# Substitutions in a minibinder for a periplasmic heavy metal sensor

The target is a periplasmic heavy metal sensor from Bacteroidota.

Target sequence: MKRNIVIILITALSALSYAQPPSDIRTQMDVEKNIFFTQHIGLTQEQAPEFWNLYNAYQKEEAELRQQEEELIEKGIADNLSEAQYAHIRASIAFNEKRRRESKDNFFKQLDKILTPKQMILFCKTTKEYRGMLLQRLKPTNSRHKK

Starting binder: SVAEILESLKRMLKIVAPRGDEELKETIEEIERLLEEAKTSDNPEEILYKAATLIEIIEVIIELDFDDDDDD

This is the structural model for those sequences.
């Protein structure tokens, strides 16, 4: 009984971990991101611990809310629901989107307390730059011939 | 466990793909090809590692999209 429950929980957590079977890949990417952001925002040694605490807490909350939205959407595309059920799911999605916006606003308010206005601008710039670098990393480099 | 990993990755792709992100479309198709290749490969671990890497990059890209639908 308890062993089967543990196996089910581990399996569910793996699925809830957003399809991340090799955990070391995500850890390496988090290290890379931390270095890039710290350097490009110009975080001081005093600022960095609280910045990363706030950033990681926001990302965890955002990931949970994003997953809840995806689950609601998946439920809502079923063909055999009543219109009342569709309306309830639609309202739940809208409420979830509101919570995501509030979470982001709170995160930025907390960052304003520890970063200078210039660093806040650099945070926005750094985020866009790193996202662009990751998008470039996804582009195939003639994968048919390279490997 | 390879089959469990494969099914989990496919389920995640189903969630990501309908969001209509054209920037990621070619990569999602590449991930799908890698997952199918892994089913019959002599070295599925290496193929699944490549697919997982692409999926992790996509997840981080999504996390970095602070202007998803309402920054205008």

All structures and binding outcomes here are computational predictions, and none has been measured.

## Trial 1: A52→F/E63→N/F66→V

What happens when binder helix 3 trades one aromatic ring for another and loses an acid?

Result: The trio is predicted to impair binding. V66 loses phenylalanine's contacts with the target's aromatic patch of Y58, F107, F108 and F123. N63 hydrogen-bonds to target R66 but gives up salt bridges to R26 and K33, while F52 touches target P22 as alanine did. Either loss could explain the decline.

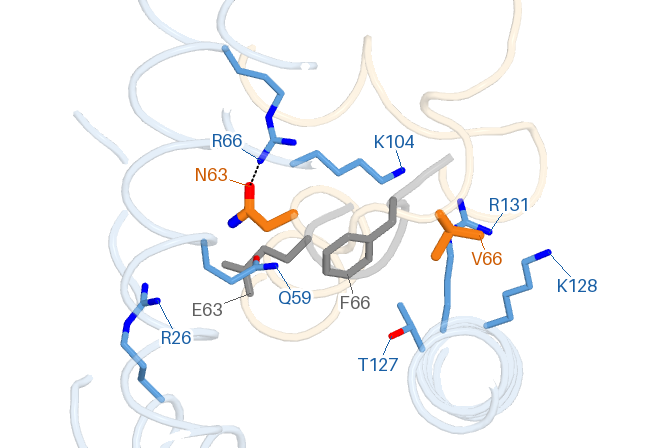
F66→V and E63→N near target R26, R66 and K104, with old side chains gray, new ones orange and target residues blue. In every panel, a dashed line is a polar contact in that particular model; only those that persist from model to model count as bonds in the text.

## Trial 2: E59→H/I62→V/L64→F

How do histidine, valine and phenylalanine fare in helix 3?

Result: This design is inferior by the score. F64 meets the same target residues as leucine, H59 still only grazes target R26, and V62 replaces packing on target R66 with a backbone hydrogen bond. The binder shifts, perhaps to accommodate the ring.

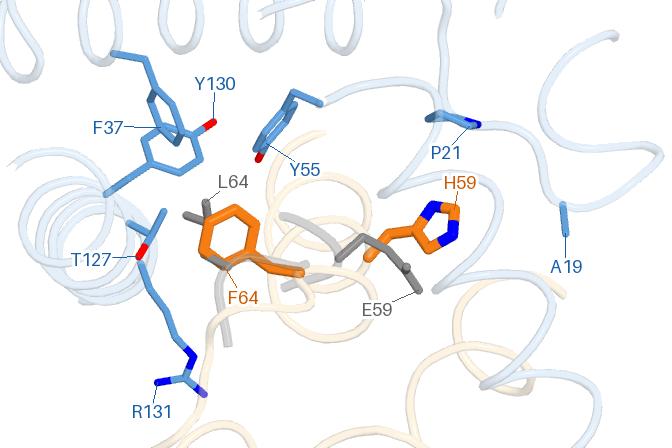
L64→F and E59→H, with target F37, T127, Y130 and R131.

## Trial 3: E56→K/E63→Y/D69→E

What if two helix 3 acids are replaced and one in the tail is lengthened?

Result: Binding is predicted to diminish sharply. K56 puts a positive charge beside target R26, where glutamate formed a salt bridge. Y63 abandons the bridges to target R26 and K33 and rests on A63. Repulsion and lost charge pairing plausibly outweigh the tail's loss of a faint contact.

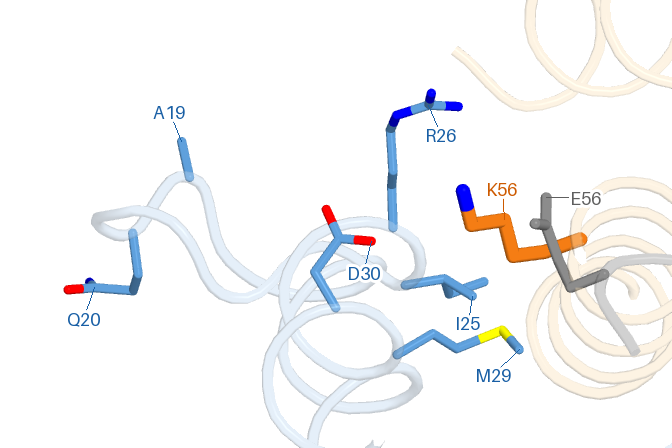
E56→K beside target I25, R26 and M29.

## Trial 4: L54→Y/V60→I/E63→D

How does helix 3 take two larger side chains and a shorter acid?

Result: Predicted binding is about unchanged, so the start remains the running best. Y54 leans on target L138, and I60 keeps valine's partners. D63 holds on to target Q59 and bridges to R66 instead of R26 and K33, suggesting that an acid here can switch partners.

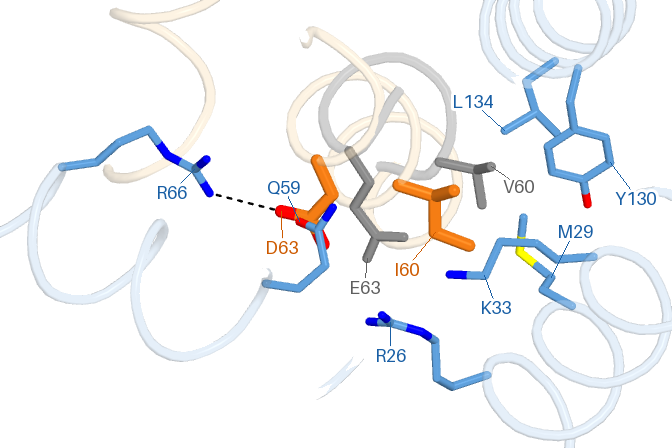
V60→I and E63→D among target R26, M29, Q59 and R66.

## Trial 5: A52→L/E56→D/F66→W

What comes of enlarging helix 3 positions 52 and 66 while shortening 56?

Result: The variant is less likely to bind, by the model. W66 keeps target Y58 and F123 but loses F107 and F108, so the larger ring may fit the patch poorly. L52 also leaves target P22, and D56 no longer pairs with target R26, so the cause is unresolved.

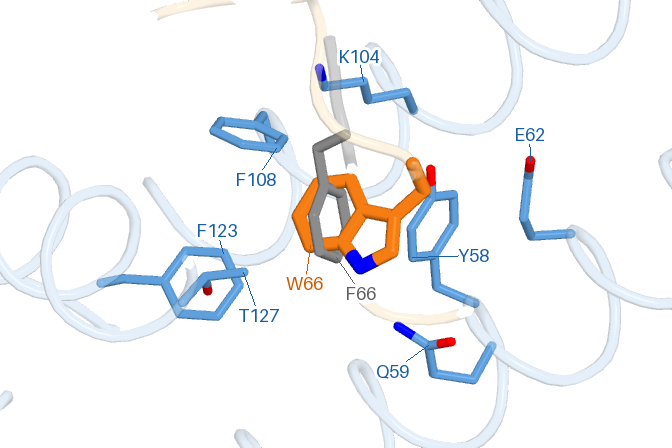
F66→W with target Y58, E62, F108 and F123.

## Trial 6: Y49→R

Does arginine in place of tyrosine matter early in helix 3?

Result: The score is about level, and the substitution is not kept. Tyrosine lies against target I25, which arginine only brushes. That packing appears to contribute little.

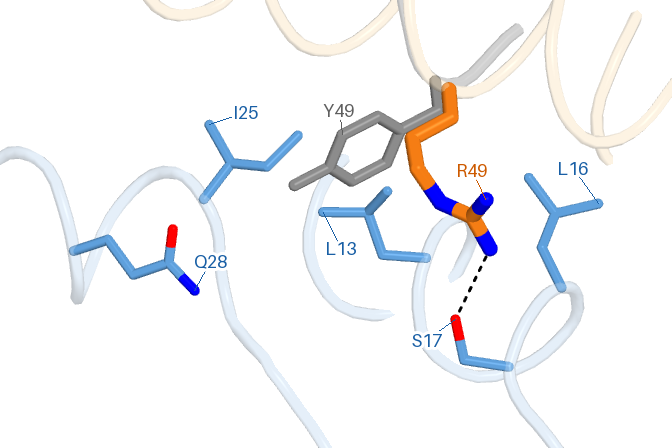
Y49→R near target I25 and Q28.

## Trial 7: E56→A

What does trimming a helix 3 glutamate to alanine do?

Result: It is predicted to improve binding and joins the running best. Glutamate packed against target I25 and R26 and formed a salt bridge with R26, whereas alanine just skims I25, R26 and M29.

This lone substitution shows that the bridge is dispensable in the model. A small, helix-favoring side chain may suit this partly hydrophobic surface better than a charge that must shed water to fit.

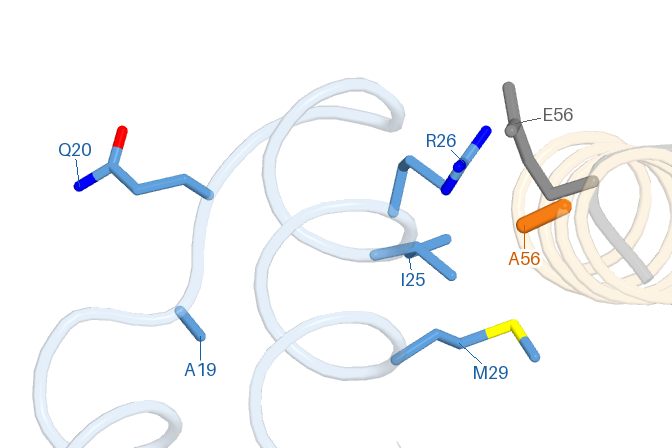
E56→A facing target I25, R26 and M29.

## Trial 8: A52→V/I61→L/D69→A

With A56 in place, how do two hydrophobic swaps in helix 3 and a tail alanine perform?

Result: Together they are predicted to diminish binding. V52 adds target I25, and L61 keeps isoleucine's packing partners but loses a backbone hydrogen bond to target R131. Near A69, binder D67 and D71 lose salt bridges to target K128 and K104, which may contribute.

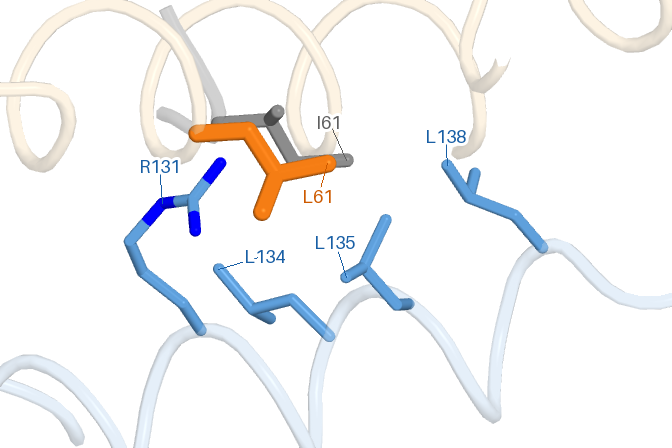
I61→L against target R131, L134, L135 and L138.

## Trial 9: L64→D/F66→V/D67→E

What if the end of helix 3 becomes less hydrophobic?

Result: The design is far inferior by the score. Leucine nestled against target F37, Y130 and R131; D64 instead bridges to K33, which binder E63 loses. V66 retains part of the aromatic patch, and E67 touches target K128 without its former salt bridge. Lost hydrophobic burial is a likely cost.

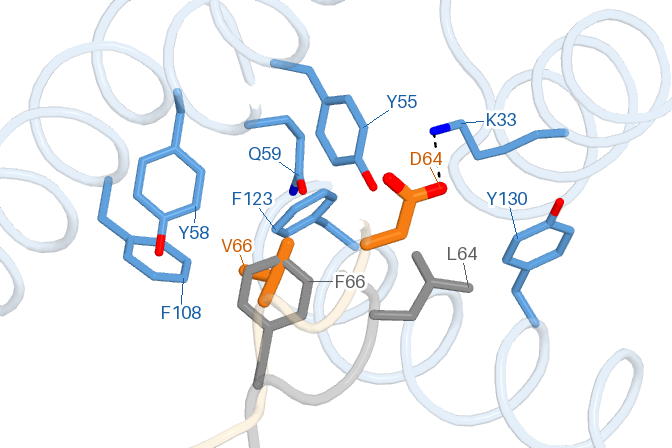
F66→V and L64→D with target K33, Y58, F123 and Y130.

## Trial 10: L9→S/E59→N/D65→E

What follows from a serine in helix 1 and changes to two helix 3 acids?

Result: Binding becomes less likely, by the model. S9 loses leucine's packing on target P22, and N59 loses the salt bridge to target R26 that E59 makes in the running best. E65 preserves the bridge to target R131, making the other two likelier causes.

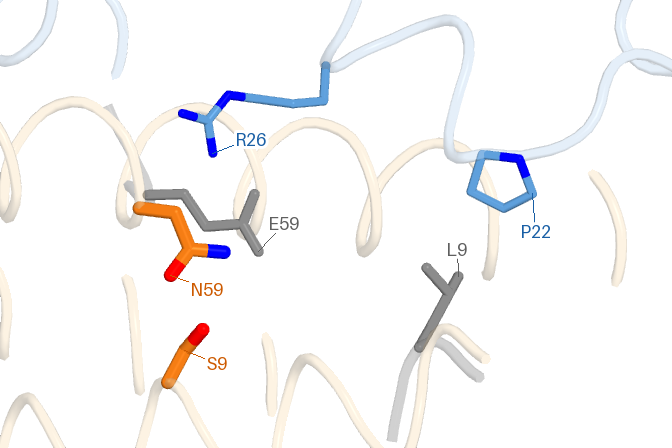
E59→N and L9→S near target P22 and R26.

## Trial 11: R19→K/A52→I/D65→Q

How does a helix 1 lysine combine with isoleucine and glutamine in helix 3?

Result: The combination is predicted to impair binding. K19 loses contact with target R66, and neutral Q65 touches target R131 but cannot form a salt bridge. I52 adds target P21, apparently without compensating.

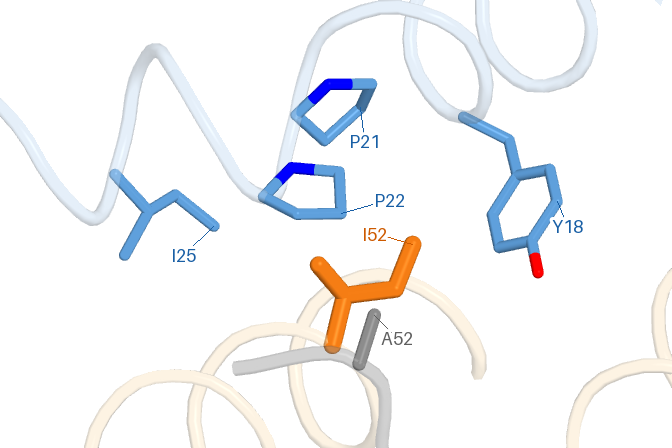
A52→I by target P21 and P22, with the old binder laid onto the new pose.

## Trial 12: R19→W/L54→V/D72→Q

What about tryptophan in helix 1, valine in helix 3 and a terminal glutamine?

Result: This variant is much less likely to bind, by the model. W19 loses arginine's contact with target R66, V54 gains packing on target L138, and position 72 still has no stable partner. The binder shifts, but these contacts do not explain so large a drop.

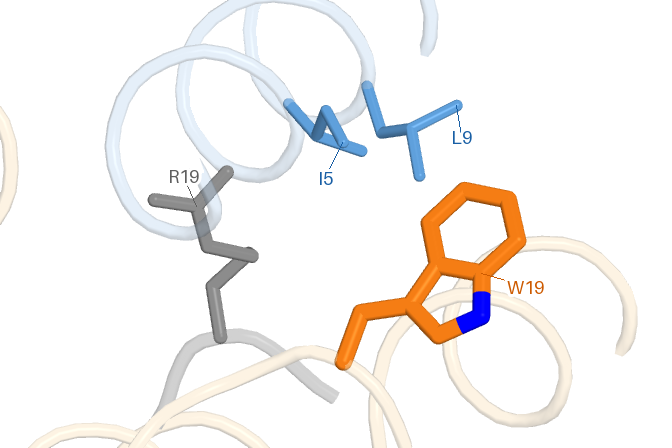
R19→W with target I5 and L9, the old binder overlaid on the new pose.

## Trial 13: P18→K/D67→I/D71→E

What if helix 1 loses a proline, helix 3 ends in isoleucine and a tail acid lengthens?

Result: The set is predicted to boost binding, and all three carry forward. I67 exchanges a salt bridge to target K128 for packing on C124, T127 and K128. Neither K18 nor E71 holds a target contact, though binder R19 regains a bridge to target E70. The new packing may help, as might removing proline from a helix.

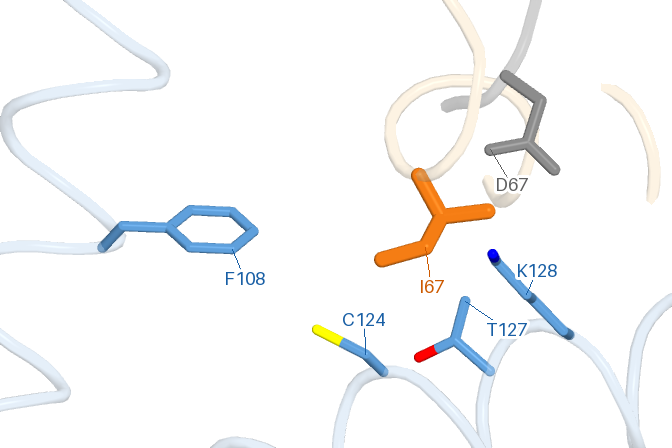
D67→I near target C124, T127 and K128, the old binder superimposed on the new pose.

## Trial 14: L24→A

What is the effect of shortening a helix 2 leucine?

Result: It is predicted to impair binding severely. Leucine only grazed target L135 and L138, yet without it the binder shifts: L9 leaves target P22, E23 loses its bridge to target R131, and I61 stops packing there. L24 probably supports the helical arrangement that presents these residues.

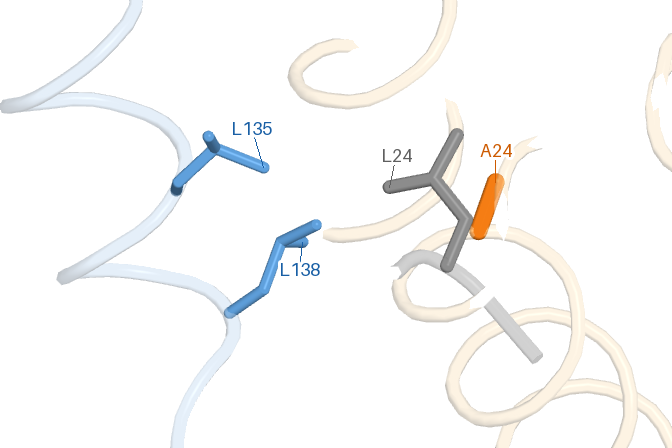
L24→A beside target L135 and L138.

## Trial 15: S8→E/V60→I/D68→Y

How do a helix 1 glutamate, a helix 3 isoleucine and a tail tyrosine fare?

Result: The design is superior by the score and becomes the running best. Y68 trades a salt bridge to target K128 for packing on F108, F123, C124 and T127. E8 reaches target P22, and I60 adds target K33. Since V60→I also appeared in the neutral trial 4, tyrosine covering hydrophobic surface is an attractive explanation, though it is not isolated.

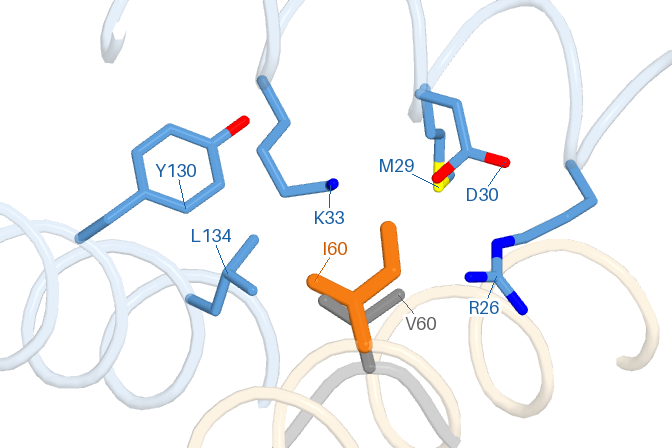
V60→I among target R26, M29, K33 and L134.

## Trial 16: Y49→T

What does a smaller side chain do at helix 3 position 49?

Result: Predicted binding hardly moves, and tyrosine stays. Threonine, like arginine earlier, makes only glancing contact with target I25, again suggesting a tolerant position.

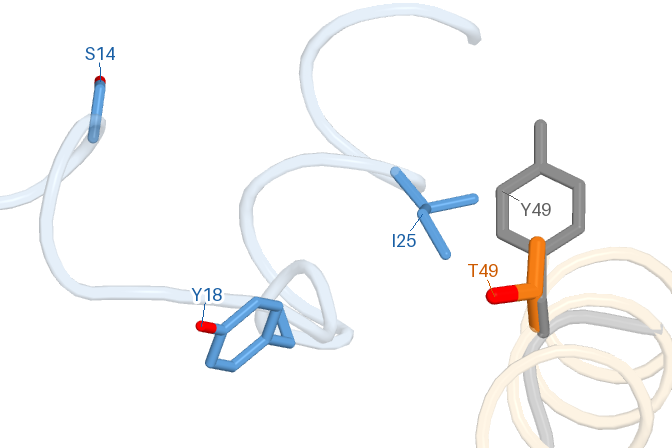
Y49→T near target Y18 and I25.

## The resulting design

The overall best comes from trial 15 and carries S8→E/P18→K/E56→A/V60→I/D67→I/D68→Y/D71→E. It is far superior to the start by the score, and its interface is confidently predicted.

Final sequence: SVAEILEELKRMLKIVAKRGDEELKETIEEIERLLEEAKTSDNPEEILYKAATLIAIIEIIIELDFIYDDED

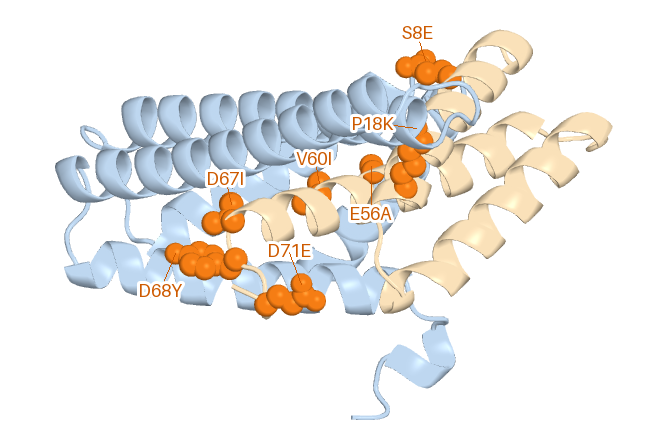
The final complex, with the target pale blue, the binder pale orange and side chains that differ from the start as orange spheres.

## What this target wants from a binder

The predictions favor a hydrophobic face along helix 3. Binder I57, I60, I61 and L64 cover a target surface that includes M29, F37, Y130, L134 and L138. Binder I67 and Y68 extend that face onto the aromatic patch around target F108 and F123, while F66 ends up beside target E62 and R66.

Around this core, they favor acids at binder 59 and 63 for target R26, and at 23 and 65 for target R131. Single substitutions give the clearest advice: alanine is preferred to glutamate at 56, leucine should stay at 24, and 49 tolerates change.

Designs with a larger residue at 52, lysine at 56, a neutral residue at 63, aspartate or phenylalanine at 64, or replacements for R19 or F66 are all disfavored. Each of those changes came with others, so the case for avoiding any one is provisional.